# Substitutions in a nanobody against a bacterial DNA repair protein

The target is a bacterial methylated-DNA-[protein]-cysteine S-methyltransferase: MVTMAGSPSTPAHRIPEYADRVLAATERIPAGRVMTYGDIAAQLGEGGPRQVGRVMALWGGAVPWWRVIRADGRLLPGHEHRALAHYRAEGTPLRDAAAQGEPPRVDLRRARWEGPVTD

The starting binder is a nanobody (VHH): QGQLVESGGGLVQPGGSLRLSCADAGDIFSINPMAWYRQAPGKERELVARIFFLGIARYADFVKGRFTISRDNAKSTLYLQMNSLKPEDTAMYYCARSTGIFSDGDGLYWGQGTRVTVSA

Predicted starting complex, target first:
Amino acid sequence: MVTMAGSPSTPAHRIPEYADRVLAATERIPAGRVMTYGDIAAQLGEGGPRQVGRVMALWGGAVPWWRVIRADGRLLPGHEHRALAHYRAEGTPLRDAAAQGEPPRVDLRRARWEGPVTD
Amino acid sequence: QGQLVESGGGLVQPGGSLRLSCADAGDIFSINPMAWYRQAPGKERELVARIFFLGIARYADFVKGRFTISRDNAKSTLYLQMNSLKPEDTAMYYCARSTGIFSDGDGLYWGQGTRVTVSA
């Protein structure tokens, strides 16, 4: 069991339950759409973007991790090539970087998913 | 060591069953989320089933209730029970352990695979 050192809002004995909720929420994001770390936290009603990011850092490989992004649309640092391959395969809207030589960003205006809709 | 070793593949007739096993030798986090993927000749690897920390299972749509993923934490072993096998299930089947998104290998640690052949 993973303890939540440095994360006082989630007790250590609840980490598996919280991690499962974050990963399950990530898995539901449709191809071509994204959510921010904060969006996931808001959908769950528990934790914040930092706690979501920690789960993704530790176990995000099992789910479409590239669909959870920063609010500014920046690609995962050090892994931009991996993320771009997924976005291009899924048709995720991108926008040009502000500076030459930087990778493109996800266009949140077009790509952001608002979560499961009410019936 | 952290190696994943799959076994249980083989040749089976349509409608038959196989049980795949994946031993996670040397794993210090035996409760990590894990998955089975498959790759048919000329196709990309695709998810078959995933199991999370609390044993919640998710399945690809093509499974349609025919496969069951499970794990035995005492033996550090992941299983895939495959029933009602069809020729289109022919593939190499891979066990994968979830890692962090910053690790090499696209956030998954892969086994070497076990071959399943379903021939009419």
């Amino acid at each position: 069991m993973v303890t939540m050192a440095g994360s006082p809002s989630t007790p250590a004995h609840r980490i598996p339950e919280y991690a499962d909720r974050v990963l399950a929420a990530t898995e539901r994001i449709p191809a071509g759409r994204v959510m921010t770390y904060g969006d996931i936290a808001a959908q769950l009603g528990e934790g914040g973007p930092r706690q979501v990011g920690r789960v993704m850092a530790l176990w995000g490989g099992a789910v479409p991790w590239w669909r959870v992004i920063r609010a500014d649309g920046r690609l995962l640092p050090g892994h931009e090539h991996r993320a771009l391959a997924h976005y291009r395969a899924e048709g995720t809207p991108l926008r040009d970087a502000a500076a030459q030589g930087e990778p493109p960003r996800v266009d949140l205006r077009r790509a952001r998913w608002e979560g499961p809709v009410t019936d | 060591q952290g190696q994943l070793v799959e076994s249980g593949g083989g040749l089976v007739q349509p409608g038959g069953s196989l049980r795949l096993s994946c031993a996670d030798a040397g794993d210090i986090f035996s409760i990590n989320p894990m998955a089975w993927y498959r790759q048919a000749p000329g196709k990309e690897r695709e998810l078959v089933a995933r199991i999370f920390f609390l044993g919640i299972a998710r399945y690809a749509d093509f499974v349609k209730g025919r496969f069951t993923i499970s794990r035995d934490n005492a033996k550090s072993t992941l299983y895939l029970q495959m029933n009602s096998l069809k020729p289109e299930d022919t593939a190499m089947y891979y066990c994968a352990r979830s890692t962090g998104i910053f690790s090499d290998g696209d956030g998954l640690y892969w086994g070497q695979g076990t071959r399943v052949t379903v021939s009419a």

The site is largely helical. One stretch of the target, Pro16 to Glu27, mixes acidic and hydrophobic side chains. Another, Met56 to Trp66, places tryptophans among glycines and alanines, which leave the backbone accessible. Leu76, His79, Arg82 and His86 also line the site. Numbering is sequential along each chain and follows no antibody scheme.

However plausible they look, all structures and binding effects here are computed, not measured. The starting nanobody has no reliably predicted position on the target. Each design is made from, and compared with, the best so far, called the incumbent.

## Aspartate 106 to glycine

Changing aspartate 106 to glycine in CDR3 leaves the score about level with the start. Neither version docks convincingly, so there are no contacts to interpret. The starting design remains the incumbent.

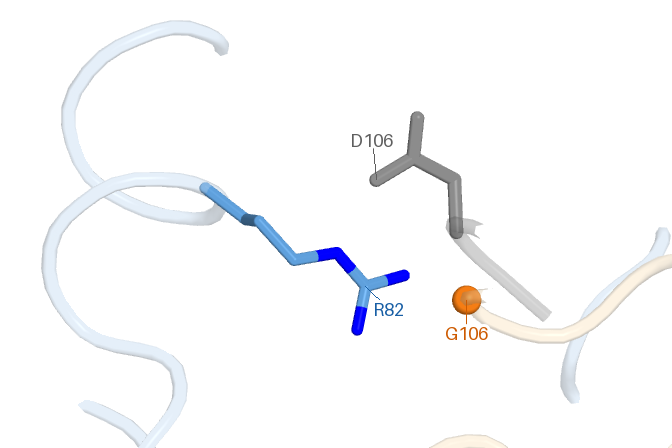
Aspartate 106 to glycine with target Arg82, showing the old side chain in gray, the new residue in orange and the target in blue. Here and below, any dashes link polar atoms that lie close in one sampled model; some don't hold up in repeat predictions, and the text doesn't count them.

## Isoleucine 56 to lysine

Substituting isoleucine 56 to lysine in CDR2 makes no appreciable difference. A positive charge replaces a hydrophobic group, but the binder's placement stays uncertain, and the substitution is dropped.

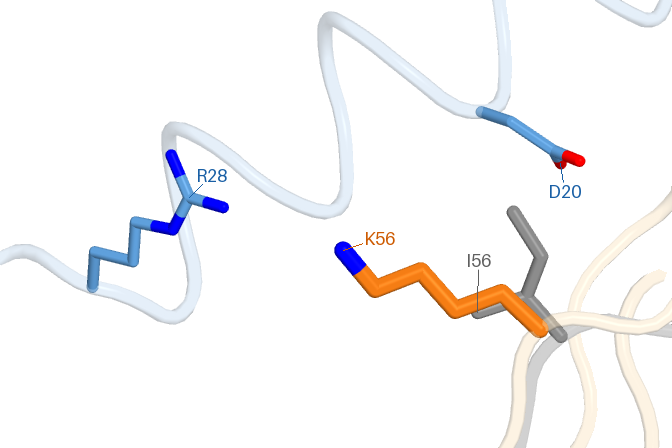
Isoleucine 56 to lysine, with target Asp20 and Arg28.

## Serine 98 to alanine

With serine 98 changed to alanine in CDR3, the design scores above the incumbent. A well-defined complex now appears, with Ala98 resting against target Ala62. A methyl group plausibly suits this nonpolar neighbor better than a hydroxyl that needs a hydrogen-bond partner, though there is no reliable serine pose for comparison. Ala98 is carried forward.

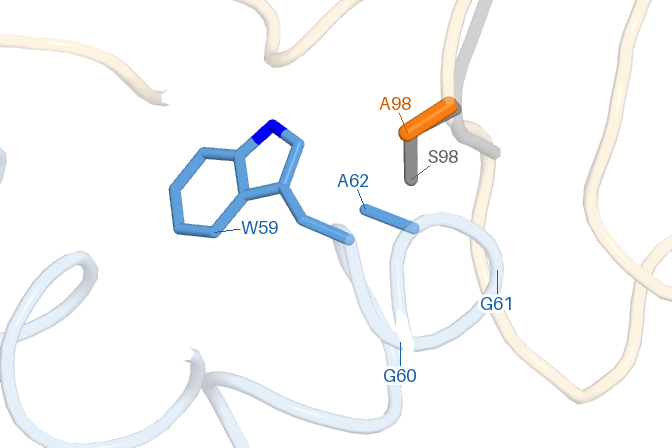
Serine 98 to alanine, with target Trp59, Gly60, Gly61 and Ala62.

## Phenylalanine 52 to glycine

The modelled interaction gets weaker on changing phenylalanine 52 to glycine in CDR2. The ring covers target Asp20, Leu23, Ala24 and Val63, whereas glycine only grazes Asp20. Binder Leu108 gains contact with target Ala62, but binder Ile101 loses its backbone hydrogen bond to Met56. Uncovering a mostly hydrophobic patch is the likely cost, and Phe52 stays.

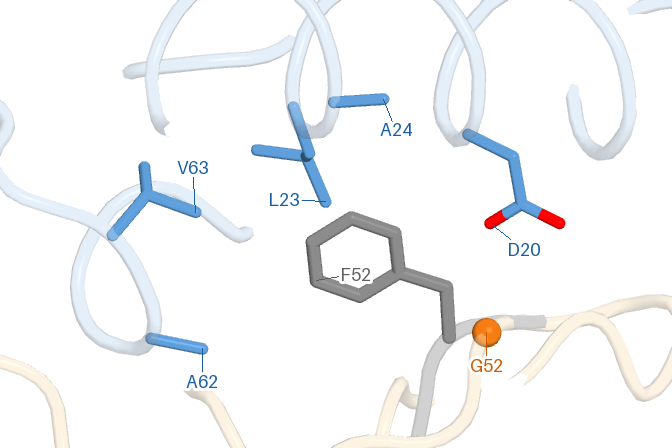
Phenylalanine 52 to glycine, with target Asp20, Leu23, Ala24 and Val63.

## Arginine 50 to threonine

Changing arginine 50 to threonine in CDR2 puts the design below the incumbent. Arginine lies against target Glu27 and forms a salt bridge with it. With the short, neutral threonine, the nanobody adopts a different pose in which this position meets target Trp59. The charge pair may therefore help set the binder's orientation.

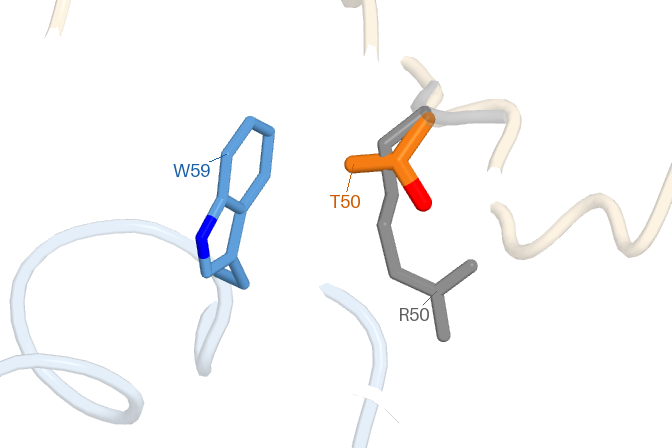
Arginine 50 to threonine, with target Trp59 and the old binder laid onto the new pose.

## Arginine 50 to isoleucine

The design with arginine 50 changed to isoleucine scores far below the incumbent. Isoleucine cannot pair with target Glu27, and no dependable pose emerges. Both replacements lack arginine's reach and charge, which suggests that those properties matter here. Arg50 is retained.

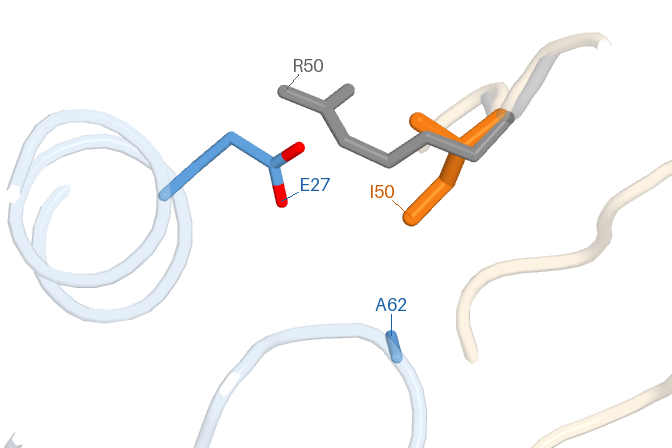
Arginine 50 to isoleucine, laid onto the earlier design's pose, with target Glu27 and Ala62.

## Serine 103 to phenylalanine

Substituting serine 103 to phenylalanine in CDR3 makes the modelled interaction much weaker. Serine only brushes target Arg82, yet with phenylalanine the binder can no longer be placed reliably. So slight a contact does not explain the loss; perhaps the bulky ring disturbs the loop's shape.

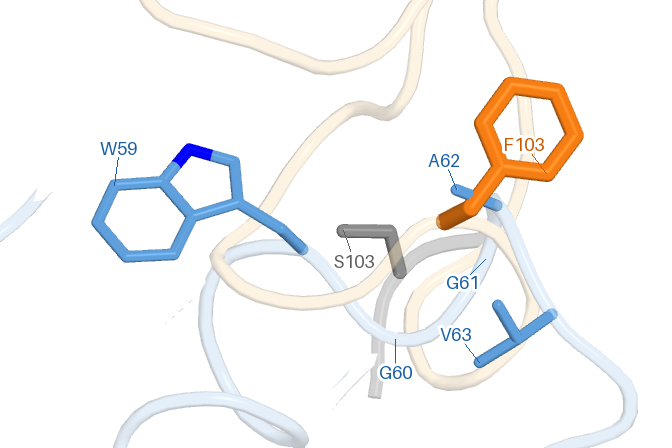
Serine 103 to phenylalanine, laid onto the earlier design's pose, with target Trp59 through Val63.

## Arginine 58 to lysine

The modelled interaction gets stronger when arginine 58 changes to lysine in CDR2. Both side chains lie against target Glu27 and both are positive. Binder Arg50 stops packing against that glutamate but keeps its salt bridge. The contacts offer no clear reason for the gain, although lysine's smaller tip may be easier to fit near Arg50. Lys58 joins Ala98 in the incumbent.

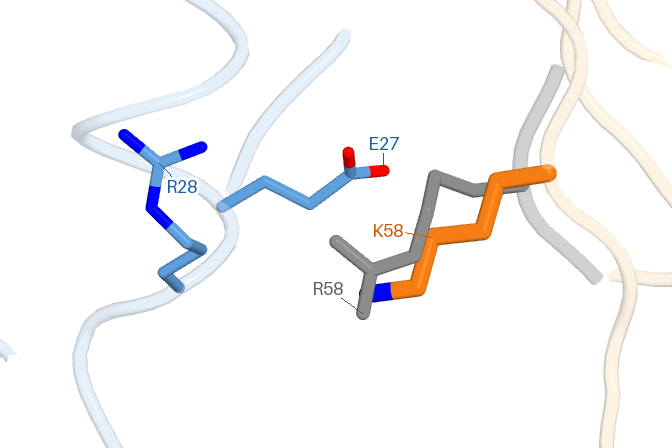
Arginine 58 to lysine, with target Glu27 and Arg28.

## Lysine 58 to leucine

Changing lysine 58 to leucine sends the score far below the incumbent's. Lysine sits against target Glu27, while the leucine design has no trustworthy pose. Since arginine and lysine both support a defined complex, a positive charge near this acid seems useful.

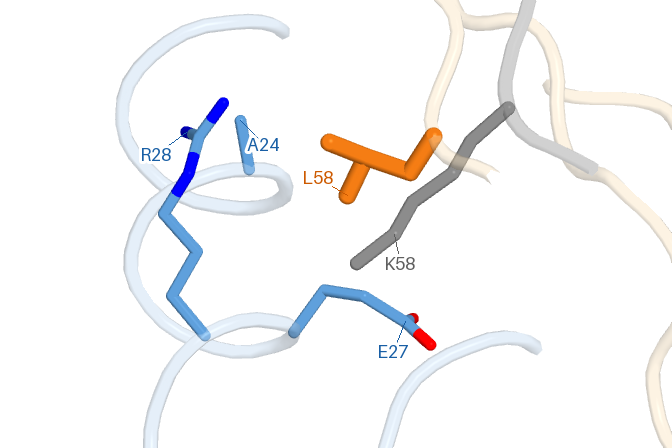
Lysine 58 to leucine, with target Ala24, Glu27 and Arg28.

## Phenylalanine 53 to leucine

The design with phenylalanine 53 changed to leucine in CDR2 scores above the incumbent. Leucine keeps the packing against target Pro16 and Trp59 and the backbone hydrogen bond to Asp20, but gives up the ring's packing against Ala19 and Asp20. Elsewhere, binder Pro33 gains contact with target Ala62, and binder Lys58 eases away from Glu27.

A smaller side chain may let the neighboring loops settle better, even though it touches less of the target itself. Leu53 is carried forward with Ala98 and Lys58.

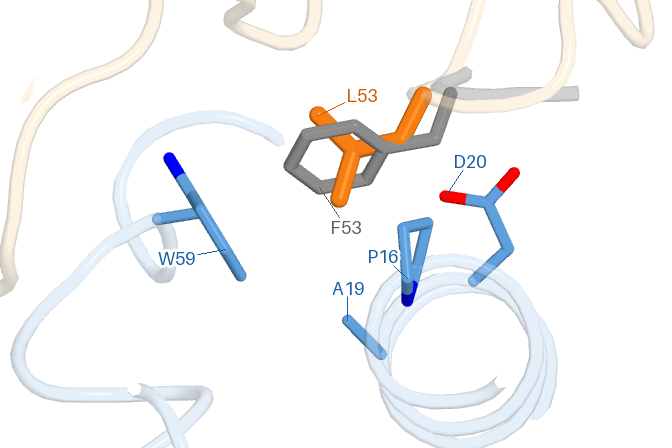
Phenylalanine 53 to leucine, with target Pro16, Ala19, Asp20 and Trp59.

## Leucine 108 to glycine

With leucine 108 changed to glycine in CDR3, the modelled interaction becomes far weaker. Leucine rests on target Gly61, and without it the pose is uncertain. Glycine both removes a packing surface and loosens the backbone, and either effect could be responsible.

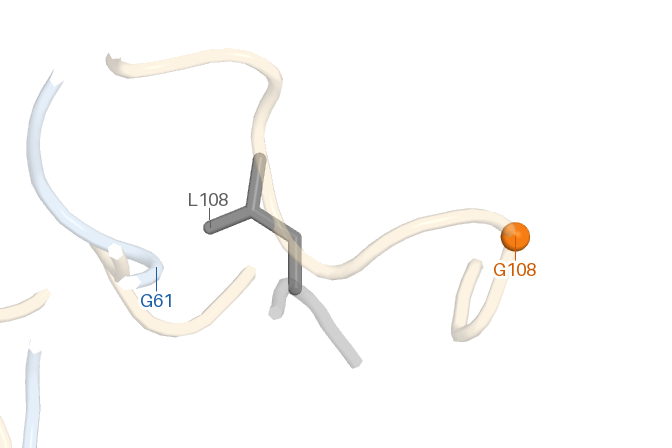
Leucine 108 to glycine, laid onto the earlier design's pose, with target Gly61.

## Threonine 99 to arginine

Substituting threonine 99 to arginine in CDR3 gives a design that scores far below the incumbent. The backbone hydrogen bonds to target Gly60 and Gly61 persist. Binder Arg50 and Lys58 even regain packing against Glu27, and Arg50 adds a hydrogen bond to the backbone of target Ala62. These contacts do not account for the drop, a reminder that a busier interface need not score higher.

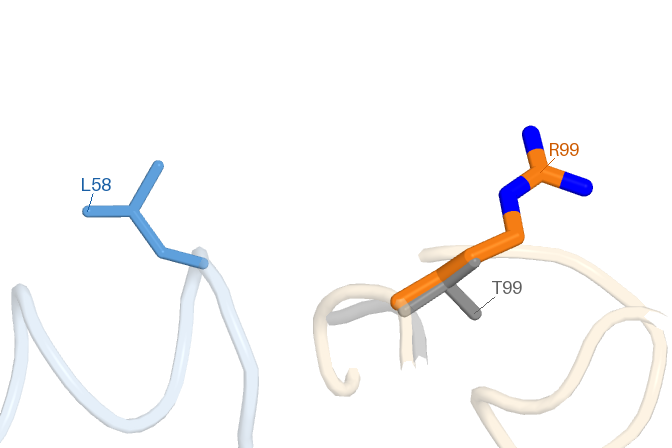
Threonine 99 to arginine, with target Leu58.

## Leucine 108 to phenylalanine

Changing leucine 108 to phenylalanine greatly weakens the modelled interaction. The ring meets target Ala62 instead of Gly61, and binder Pro33 loses its own contact with Ala62. Binder Asp106 loses both its hydrogen bond and its packing with target Trp65, while binder Phe52 gains contact with Glu27. The larger side chain appears to fit at its neighbors' expense.

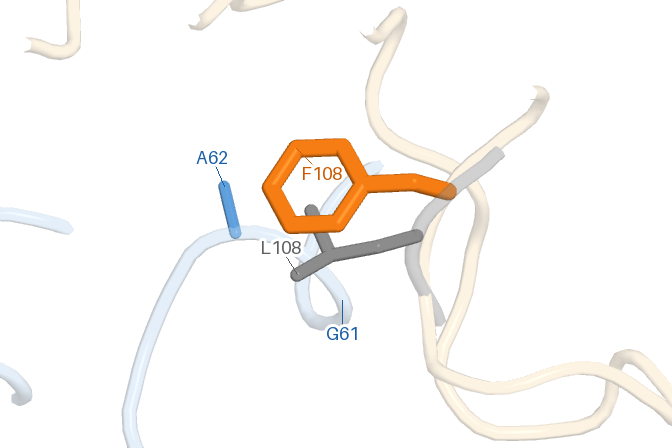
Leucine 108 to phenylalanine, with target Gly61 and Ala62.

## Isoleucine 101 to leucine

When isoleucine 101 changes to leucine in CDR3, the design scores below the incumbent. Both isomers touch target Gly60, Trp65 and Leu76, but leucine leaves Met56, and its backbone bonds to Ala57 and His79 instead. The backbone of binder Gly105 gains a hydrogen bond to target Arg82.

Meanwhile, binder Thr99 and Asp106 lose their hydrogen bonds to Gly60 and Trp65 respectively, and binder Phe102 leaves Leu76. Isoleucine's branch close to the backbone may keep the loop aligned with the target.

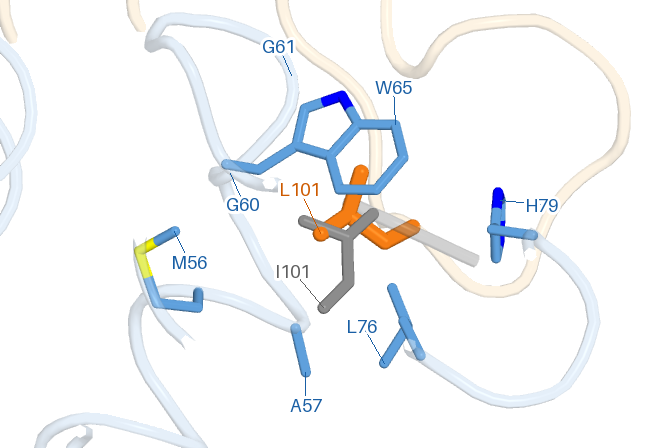
Isoleucine 101 to leucine, with target Met56, Ala57, Gly60, Trp65, Leu76 and His79.

## Leucine 54 to tyrosine

The modelled interaction gets much weaker on changing leucine 54 to tyrosine in CDR2. Tyrosine preserves contact with target Pro16 and Glu17 and the backbone hydrogen bond to Asp20, losing only the packing against Asp20. The ring may fit this surface poorly, but so small a contact change hardly explains so large a loss.

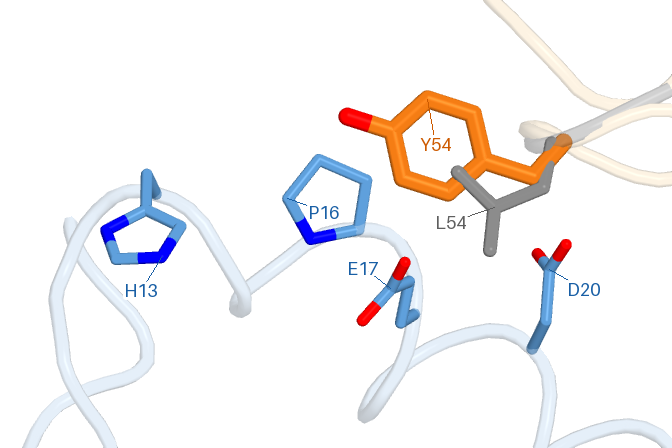
Leucine 54 to tyrosine, with target His13, Pro16, Glu17 and Asp20.

## Leucine 108 to tyrosine

With leucine 108 changed to tyrosine, the design scores below the incumbent. Like phenylalanine, tyrosine moves from target Gly61 to Ala62. Binder Pro33 and Ala98 both lose contact with Ala62, and binder Asp106 again loses its hydrogen bond to Trp65.

New contacts from binder Ile31, Phe52 and Ile101 to target Trp59, Glu27 and Ala57, respectively, apparently do not compensate. With glycine and both rings scoring lower, a medium-sized aliphatic side chain seems to fit best.

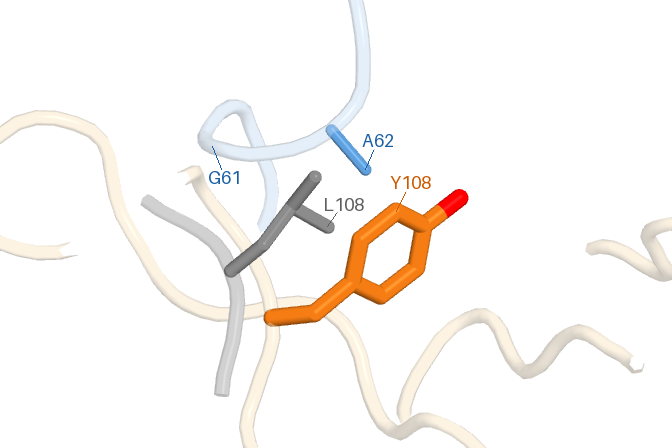
Leucine 108 to tyrosine, with target Gly61 and Ala62.

## Lysine 58 to isoleucine

Substituting lysine 58 to isoleucine leaves the design far below the incumbent. Lysine now only skims target Glu27, whereas isoleucine presses against Glu27 and Arg28, and the pose shifts. Binder Pro33 trades target Trp59 and Ala62 for Ile15, binder Ile31 meets His13 and Arg14, and binder Leu53 leaves Pro16. As with leucine, an uncharged, hydrophobic residue here seems to unsettle the whole arrangement.

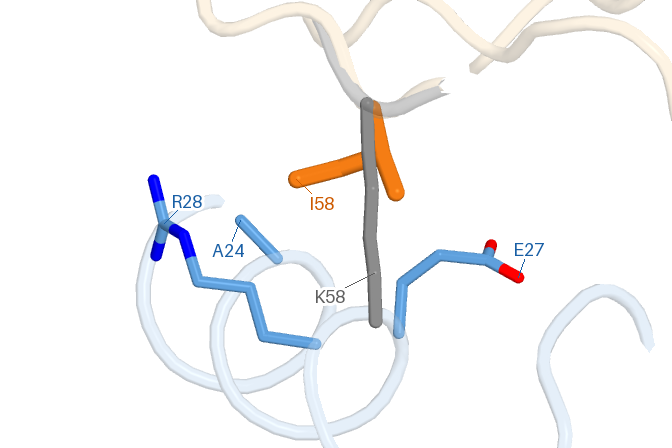
Lysine 58 to isoleucine, with target Ala24, Glu27 and Arg28 and the old binder laid onto the new pose.

## The final design

The best design combines serine 98 to alanine, arginine 58 to lysine and phenylalanine 53 to leucine. It scores far above the start, and its interface is predicted with confidence.

Its sequence is: QGQLVESGGGLVQPGGSLRLSCADAGDIFSINPMAWYRQAPGKERELVARIFLLGIAKYADFVKGRFTISRDNAKSTLYLQMNSLKPEDTAMYYCARATGIFSDGDGLYWGQGTRVTVSA

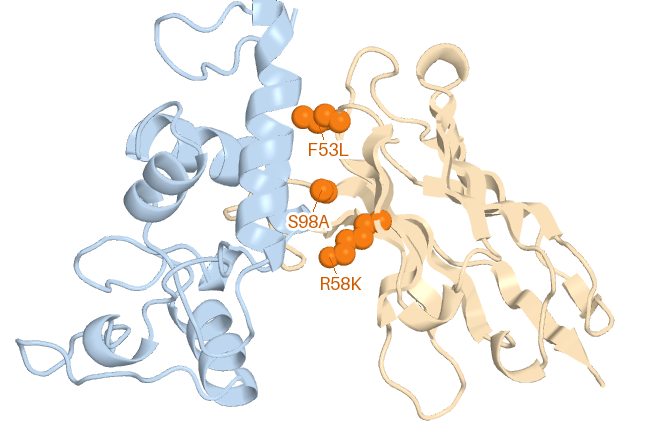
The final complex, with the target in pale blue, the binder in pale orange and the side chains that differ from the start as orange spheres.

## What this target wants from a binder

Along the target's Pro16 to Glu27 stretch, the predictions favor hydrophobic packing from CDR2 with positive charge beside it. Binder Phe52 covers the patch around Leu23 and Val63. Leucines at binder positions 53 and 54 meet Pro16 while their backbones bond to Asp20, and each scores above the aromatic alternative tried. Near target Glu27, the preference is for arginine at 50, which makes the salt bridge, and lysine at 58.

Along the target's Met56 to Trp65 stretch, the predictions favor a closely fitted CDR3. Binder Thr99, Gly100 and Ile101 pair backbone to backbone with the target, and isoleucine is preferred to leucine at 101. The small Ala98 shares target Ala62 with Pro33 of CDR1, and the medium-sized Leu108 covers Gly61. Binder Phe102 rests against Ala57 and Leu76, while binder Asp106 bonds to Trp65 and His86 and pairs with Arg82, although neither position is varied in a well-defined complex.

The predictions disfavor removing the charge at binder positions 50 or 58, stripping the side chain from 52 or 108, placing arginine at 99, and introducing the aromatic rings tried at 54, 103 and 108. All the predicted gains come from conservative substitutions to slightly smaller side chains.